# Designing a nanobody against a VRR-NUC domain protein

The target is a VRR-NUC domain-containing protein from Oxalobacteraceae.

Target sequence: MKRHDCMPPPKEHEIQATFIYWVRLAEKTDWRLRLLFAVPNAGKRTRAEAAWMLAEGLRAGVPDIMLPFPSGPFVGLAIEFKRPGETTSEKQDDYITLLVDAGWLVVICTDSEAAVRTVQDYLRQEK

Starting nanobody, numbered sequentially along the chain: QVQLQESGGGLVQAGGSLRLSCAASGSISSIKLMGWYRQAPGKEREFVAGITSGGRTYYADSVKGRFTISRDNDTVYLQMNSLKPEDTAVYYCAASSQYYSWGAEYMDYWGQGTQVTVSS

Modelled complex:
């Protein structure tokens, strides 16, 4: 099936969209996934639109995906998508540190399959 | 891709001090967490102290106030004061580039370990 891909690596938004497609299917049988949401970090914006979103509370550095459901020792799971070779920014690192202090598991994923496994492993933990 | 090399272990009397060092090399720009773990014979590896790339420090309750973690570029140090026989263990340096959690299972890279022995 898709064992070998000679195409260029997908962009972050394509990786995230593929992951979300899986979430929407899986949430039909696992209600906990209905709590999972994306933070609108991507896309083109005019200066006015960006300013308005900030005024309404958008915060730089927040991970792309949040799952506010406790599992194991964690109060929630956050996922940041990055293309292979990309690193987190200083603002991302600062915010992620706050999440860790608050008891969140935060994971960097470079493809949708890794994100799926991350969610599955996370939810498999016992309290 | 990331190699970690510990140094500074040894034998010390109770109440004494040791300073461990961990030098990181390789693809170090991706490292988000670095820390120290320890494993005594017959026990599971446990978290001791950690530091983020932004400089925030974390400590296990059992060492808080006695141990200090610090970082200078690519090298992380663990200053261990007021050592107790219970601190006897192999100390491991570890780092993570993917997971932001101090659980040992989330560390991507491990050093070989350095023995710390505290005699009573």
């Amino acid at each position: 099936m898709k064992r070998h891909d000679c195409m260029p690596p997908p962009k972050e938004h394509e990786i995230q969209a593929t992951f979300i497609y899986w979430v929407r299917l899986a949430e039909k049988t696992d209600w906990r996934l209905r709590l999972l949401f994306a933070v609108p970090n991507a896309g083109k914006r005019t200066r006015a639109e960006a300013a308005w979103m900030l005024a309404e509370g958008l915060r730089a550095g927040v991970p792309d995906i949040m799952l506010p459901f406790p599992s194991g020792p964690f109060v929630g799971l956050a996922i940041e998508f990055k293309r292979p070779g990309e690193t987190t920014s200083e603002k991302q690192d600062d915010y992620i540190t706050l999440l860790v202090d608050a008891g969140w598991l935060v994971v960097i994923c470079t493809d949708s399959e890794a994100a799926v496994r991350t969610v599955q492993d996370y939810l498999r933990q016992e309290k | 891709q990331v190699q970690l090399q510990e140094s500074g272990g040894g034998l010390v009397q109770a109440g004494g001090s040791l300073r461990l060092s961990c030098a990181a090399s390789g693809s170090i720009s991706s490292i988000k967490l670095m820390g120290w773990y320890r494993q005594a014979p017959g026990k599971e590896r446990e978290f001791v102290a950690g530091i983020t790339s932004g400089g925030r420090t974390y400590y296990a309750d059992s060492v808080k106030g006695r141990f200090t973690i610090s970082r200078d570029n690519d090298t992380v140090y663990l200053q261990m004061n007021s050592l107790k026989p219970e601190d006897t263990a192999v100390y491991y340096c570890a780092a993570s580039s993917q997971y932001y959690s101090w659980g040992a299972e989330y560390m991507d890279y491990w050093g070989q370990g350095t023995q710390v022995t505290v005699s009573s």

Every structure and binding outcome here is a prediction from modelling, not a measurement.

## Round 1

Does the Y100F, S101A variant retain less affinity than the starting nanobody? No, it is predicted to hold more, and becomes the working design. In CDR3, Phe100 gives up tyrosine's hydrogen bond to target Asp93 but still lies against Ile96, Val106 and Ile108, its backbone bonded to Val106. Binder Ala101 touches target Phe74 as serine did, and binder Lys32 now rests against target Asp93. Shedding two hydroxyls plausibly suits this hydrophobic patch, though neither mutation is tested alone.

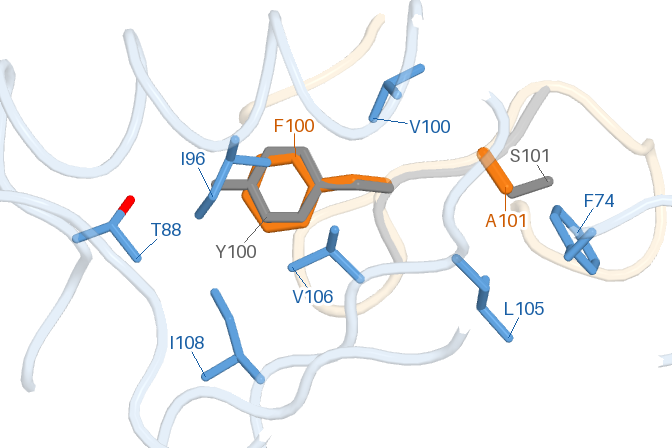
Y100F and S101A, with old side chains gray, new ones orange, and target residues including Phe74, Ile96 and Val106 blue. Here and below, any dashes link polar atoms that lie close in one sampled model; the description keeps to bonds found in a majority of the models.

## Round 2

What happens to binding with S53T and F100Y? It is predicted to go down, so both are dropped. Ser53 in CDR2 only grazes target Asp93, while binder Phe100 sits among hydrophobic side chains. The variant cannot be placed reliably, but restoring the hydroxyl may undo part of the earlier gain.

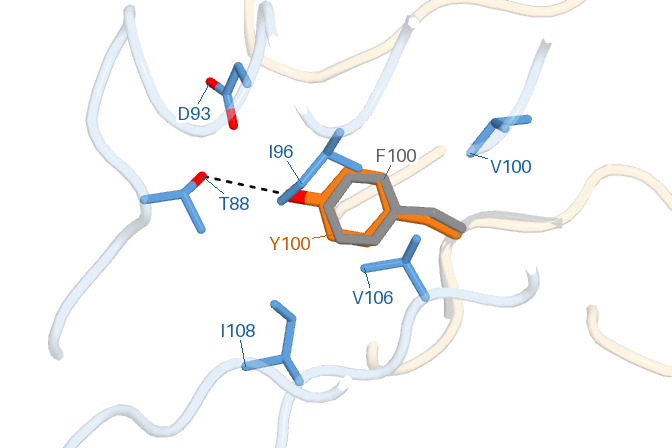
F100Y beside target Asp93, Ile96, Val106 and Ile108.

## Round 3

Say we engineer S97E and Y99T into CDR3: gain, loss or no real change? A predicted loss, and the working design stands. Binder Ser97 brushes target Ile108, and binder Tyr99 leans on target Val107. The mutations add a negative charge and remove a ring, but without a dependable structure, the contacts cannot tell us which matters.

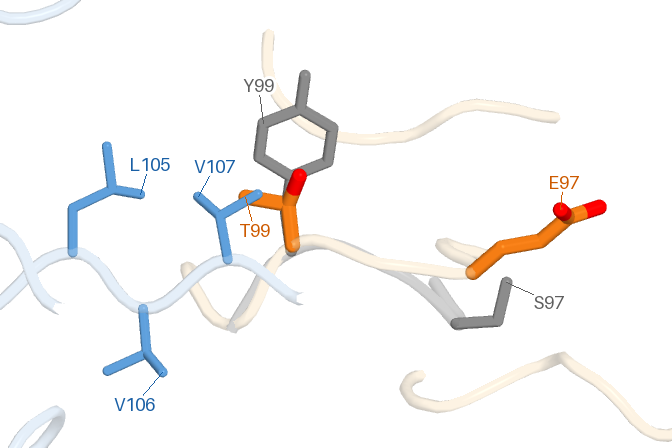
Y99T and S97E with target Leu105, Val106 and Val107.

## Round 4

Do R56I and Y106S compromise recognition of the target? Yes, severely in the prediction, and neither is kept. Arg56 in CDR2 forms a salt bridge with target Asp101. Tyr106 in CDR3 covers target Phe74 and Leu105 and hydrogen-bonds to Gln125. The variant's placement is uncertain, but isoleucine cannot pair with an acid and serine offers little hydrophobic surface, so either could be costly.

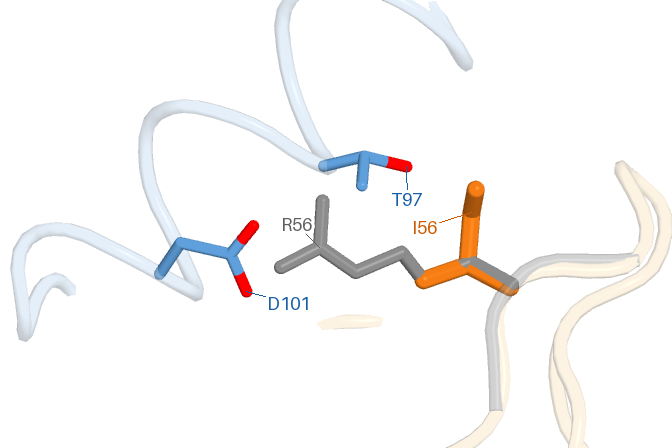
R56I, laid onto the earlier design's pose, near target Thr97 and Asp101.

## Round 5

Does the Q98W, Y99F variant retain less affinity than the working design? No, its computed affinity is about the same, and it is not adopted. Binder Trp98 loses one of glutamine's hydrogen bonds to target Ile108, keeps the backbone-to-backbone one, and shifts its packing from target Val107 to Ile108 and Thr110. Binder Phe99 still meets target Val107, suggesting that tyrosine's hydroxyl is dispensable.

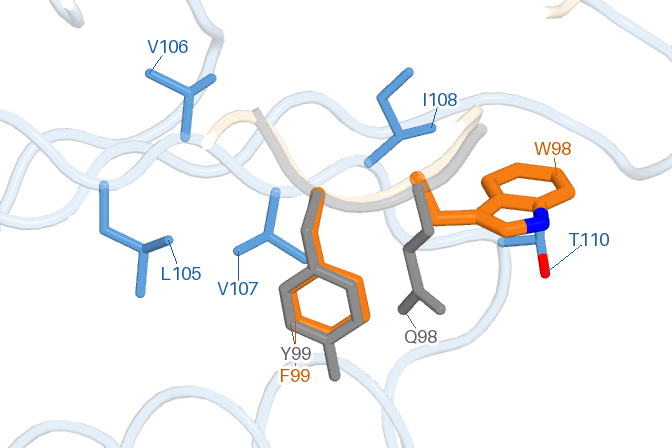
Q98W and Y99F alongside target Val107, Ile108 and Thr110.

## Round 6

How does binding respond to S97Y and Y106F? It is expected to stay roughly put, so the working design is unchanged. Binder Tyr97 finds no lasting partner where serine skimmed target Ile108. Binder Phe106 loses the hydrogen bond to target Gln125 but stays against Phe74 and Leu105, so the ring seems to be the useful part.

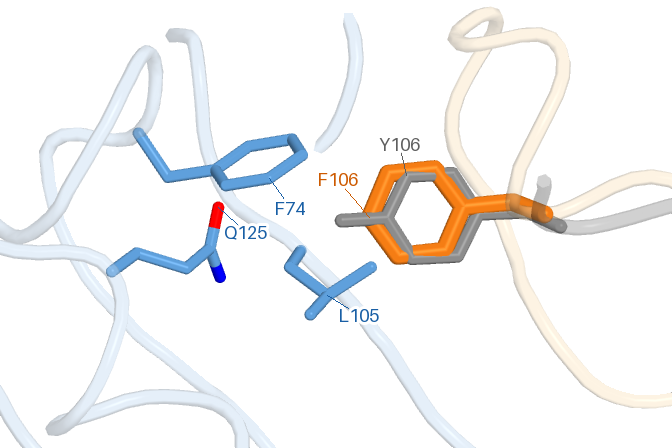
Y106F with target Phe74, Leu105 and Gln125.

## Round 7

Suppose we introduce Y58N and A101I: does binding gain, lose or hold steady? The prediction is a large loss, and both are discarded. Tyr58 in CDR2 touches and hydrogen-bonds to target Asp101, while binder Ala101 abuts target Phe74. No trustworthy complex emerges for the variant, though branched isoleucine may be too bulky for alanine's place.

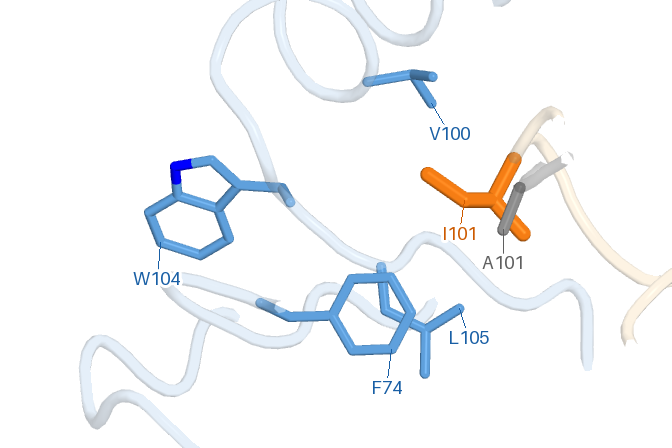
A101I among target Phe74, Val100, Trp104 and Leu105.

## Round 8

Do K32R and Y58S impair recognition? No, modelled recognition is essentially unaffected, and the working design stays. In CDR1, Arg32 preserves lysine's salt bridge to target Asp93 and hydrogen bond to Thr88, losing the one to Thr87. Binder Ser58 no longer holds target Asp101. Tyr58's contacts therefore look expendable, unless arginine is compensating.

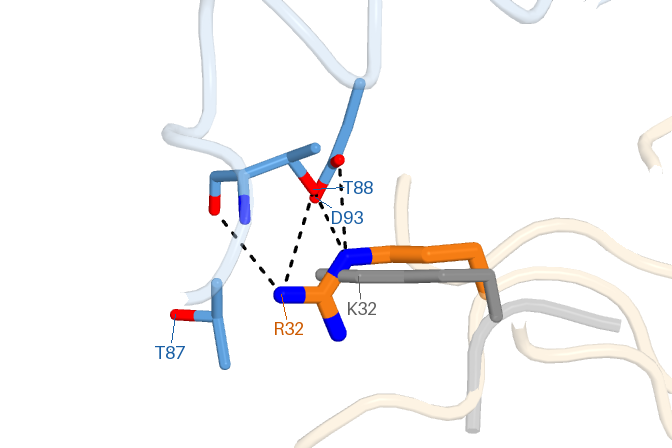
K32R near target Thr87, Thr88 and Asp93.

## Round 9

Does the nanobody retain less affinity with Y58L and Q98Y? Yes, it is predicted to retain less, so neither carries forward. Leucine cannot reproduce binder Tyr58's hydrogen bond to target Asp101, and tyrosine replaces binder Gln98 beside target Val107 and Ile108. Yet both positions have tolerated other changes, and with no reliable structure, this loss goes unexplained.

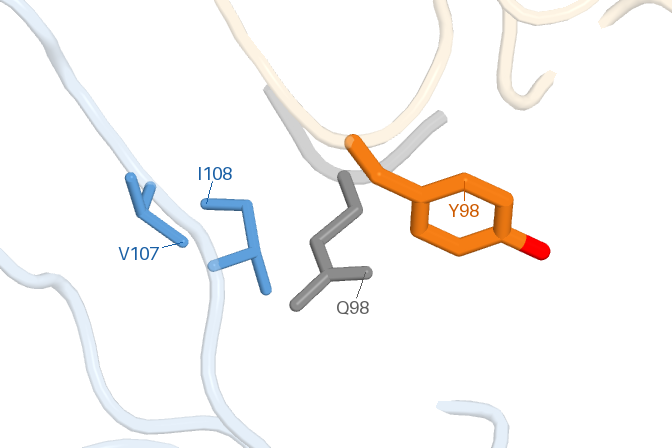
Q98Y next to target Val107 and Ile108.

## Round 10

What becomes of binding with S53A and A101G? It falls sharply in the prediction, and the pair is set aside. Binder Ser53 has only a glancing contact with target Asp93 to lose. Glycine removes the methyl group that binder Ala101 presents to target Phe74 and may loosen CDR3. That is a plausible cause, although the variant's position is unresolved.

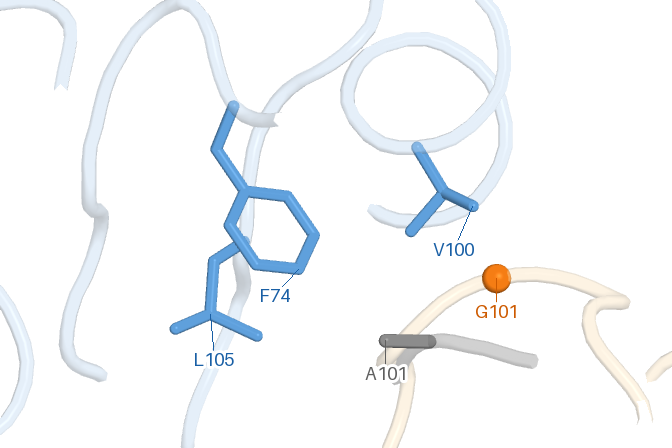
A101G with target Phe74, Val100 and Leu105.

## Round 11

Say we build in R56Y and Y99W: gain, loss or little difference? A large computed loss, so the working design remains. Tyrosine lacks the charge that pairs binder Arg56 with target Asp101, and binder Trp99 would need more room beside target Val107 than tyrosine does. No convincing complex is available to separate these possibilities.

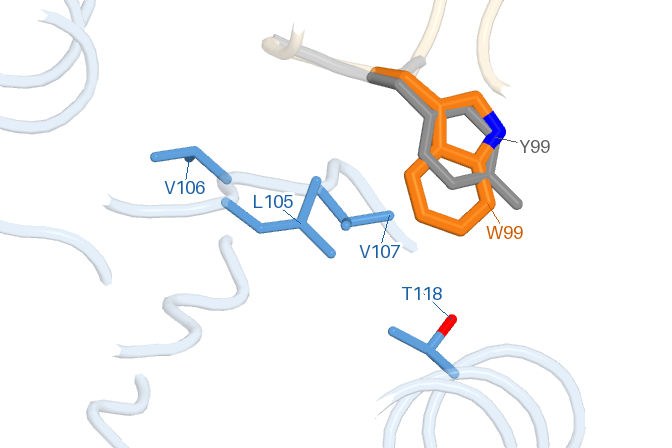
Y99W near target Leu105, Val107 and Thr118.

## Round 12

Is recognition compromised by R56E and Y58W? Yes, it is predicted to suffer greatly, and both are rejected. Binder Arg56 and Tyr58 both engage target Asp101, whereas the variant finds no well-defined fit. Glutamate would turn the salt bridge into a meeting of like charges, with a bulkier ring added nearby.

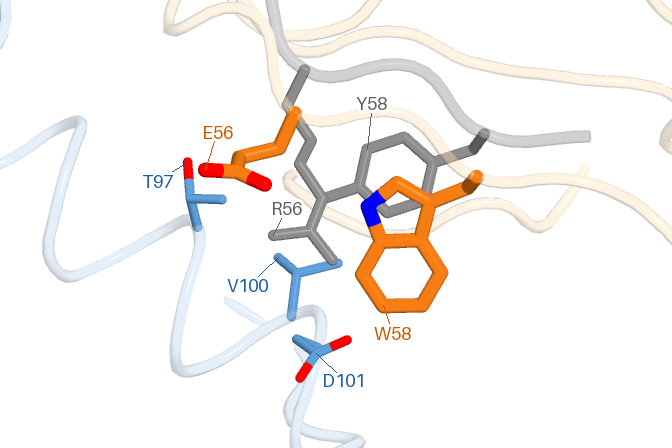
Y58W and R56E with target Thr97, Val100 and Asp101.

## Round 13

Does the Y58K, A101N variant hold less affinity than the working design? Yes, its expected affinity is lower, and it is left behind. The mutations replace binder Tyr58 at target Asp101 and binder Ala101 at target Phe74. The new contacts are uncertain, but a larger, polar asparagine may fit poorly against that phenyl ring.

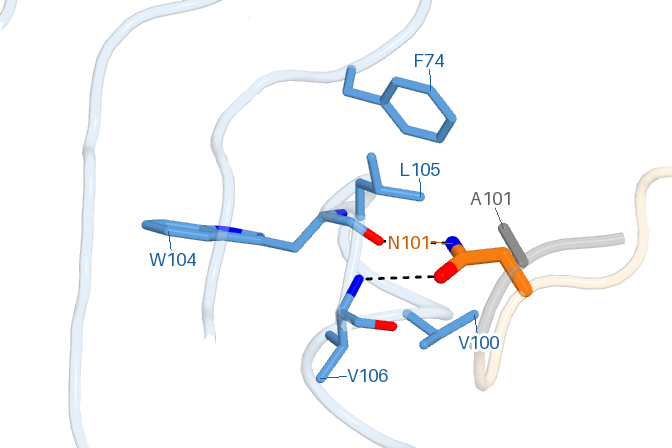
A101N among target Phe74, Val100, Trp104 and Leu105.

## Round 14

Where does binding go with R56S and Y106F? Steeply down in the prediction, so neither is retained. The variant has no settled placement, but binder Phe106 kept its contacts with target Phe74 and Leu105 in round 6 at no apparent cost. Suspicion falls on losing the salt bridge from binder Arg56 to target Asp101.

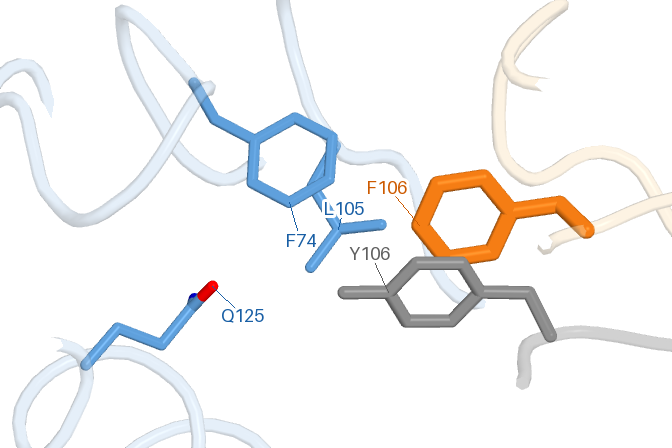
Y106F beside target Phe74, Leu105 and Gln125.

## Round 15

Suppose we put Q98N and D108S into CDR3: gain, loss or no real change? A predicted gain, and both join the working design. Binder Asn98 keeps the backbone pairing with target Ile108 but loses glutamine's extra hydrogen bond and its contact with Val107. Binder Lys32 also stops nestling against target Asp93. Binder position 108 has no persistent target contact before or after. Removing its negative charge might help near an acidic surface, but the contacts do not explain the gain.

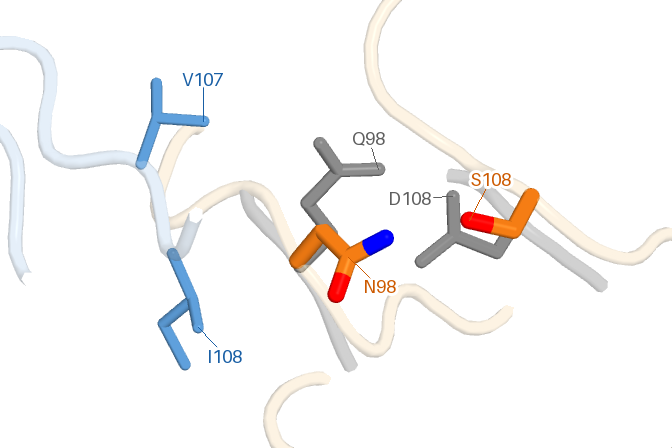
Q98N and D108S with target Val107 and Ile108.

## Round 16

Do S97R and Y99V compromise recognition? No, modelled recognition improves, and both carry forward. Binder Val99 meets target Val107 as tyrosine did, and valine's preference for extended backbones may suit pairing with this target strand. Binder Arg97 adds positive charge but no stable contact, where serine grazed target Ile108. Meanwhile, binder Lys32 regains its packing against target Asp93 and trades its hydrogen bonds to Thr87 and Thr88 for one to Thr88's backbone. Either mutation could be responsible.

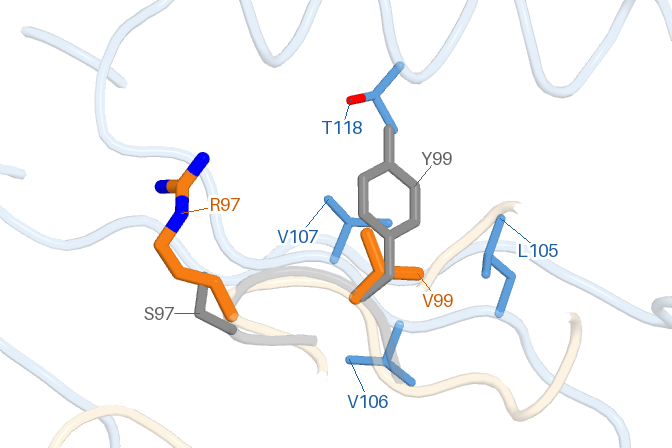
Y99V and S97R with target Leu105, Val107 and Thr118.

## Round 17

Does the S29T, Y58K variant retain less affinity? No, it is predicted to hold far more, and becomes the working design. In CDR1, Thr29 loses serine's faint contact with target Thr87, and binder Lys58 gives up tyrosine's hold on target Asp101. Neither steadily touches the target, but binder Lys32 now lies against target Thr88 and Ile96, its hydrogen bond moving from Thr88's backbone to its side chain. The benefit may be indirect, through this adjustment or the added positive charge. Since Y58K also appears in round 13, A101N looks the likelier culprit there.

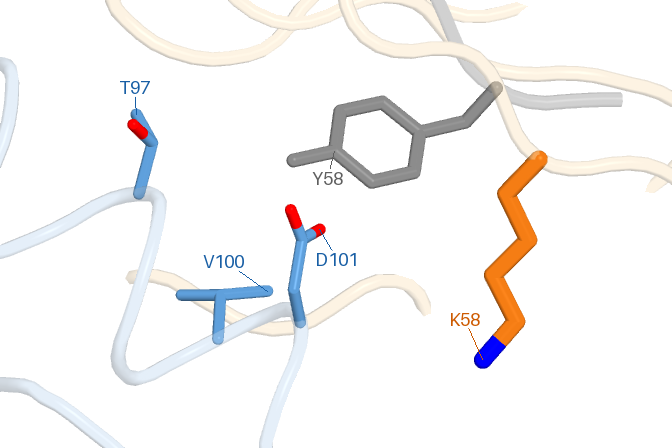
Y58K near target Thr97, Val100 and Asp101.

## Round 18

What happens to binding with F100Y and A101N? It is predicted to drop sharply, and neither is kept. Binder Phe100 and Ala101 face the target's hydrophobic Ile96, Val106, Ile108 and Phe74. The variant cannot be positioned with confidence, but polar groups probably suit this patch poorly, consistent with rounds 2 and 13.

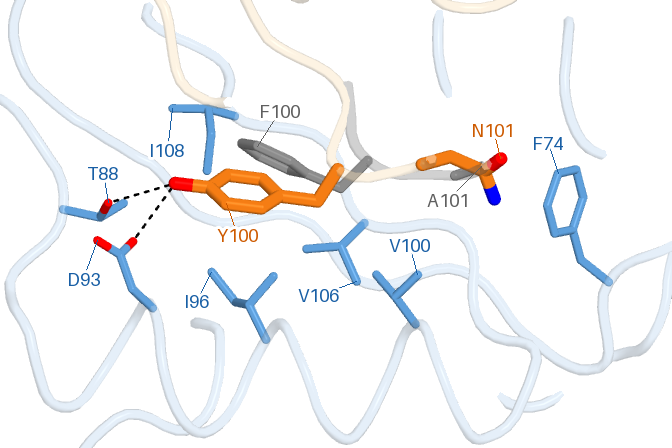
F100Y and A101N with target Phe74, Asp93, Ile96, Val106 and Ile108.

## What the target wants from a binder

The best design comes from round 17 and is predicted to bind far better than the start, with a confidently modelled interface. It carries S29T, Y58K, S97R, Q98N, Y99V, Y100F, S101A and D108S.

Final sequence: QVQLQESGGGLVQAGGSLRLSCAASGSITSIKLMGWYRQAPGKEREFVAGITSGGRTKYADSVKGRFTISRDNDTVYLQMNSLKPEDTAVYYCAASRNVFAWGAEYMSYWGQGTQVTVSS

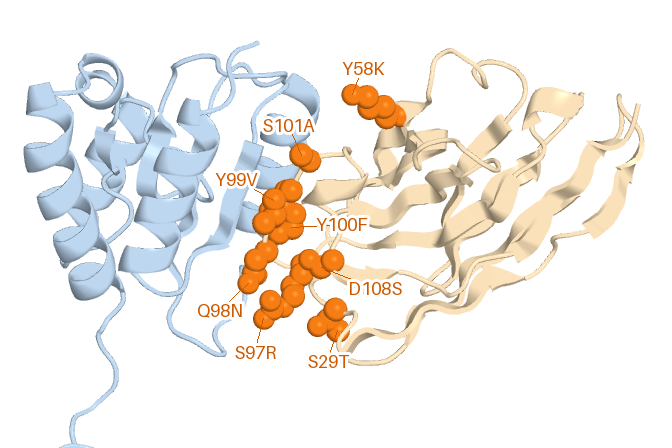
The final complex, with the target pale blue, the binder pale orange and side chains that differ from the start as orange spheres.

The predictions favor a CDR3 that pairs with the target's strand, through backbone bonds from binder positions 98 and 100 to target Ile108 and Val106. Around these they favor hydrophobic binder side chains: valine or a six-membered aromatic ring at 99 against target Val107, phenylalanine at 100, a small alanine at 101, and a ring at 106 over target Phe74 and Leu105. Binder Leu33 and Trp102 also cover target Val100, though neither is varied.

Along the target's acidic helix, they favor positive charge. Lysine or arginine at binder position 32 pairs with target Asp93, and binder Arg56 ends up bridging target Asp94 and Asp101. The last three gains each make the binder more positive, which hints at a benefit even without direct contact.

Because mutations always come in pairs, the cautions are inferences. The predictions argue against replacing binder Arg56, returning a hydroxyl to its Phe100, or swapping its Ala101 for glycine or a bulky or polar residue.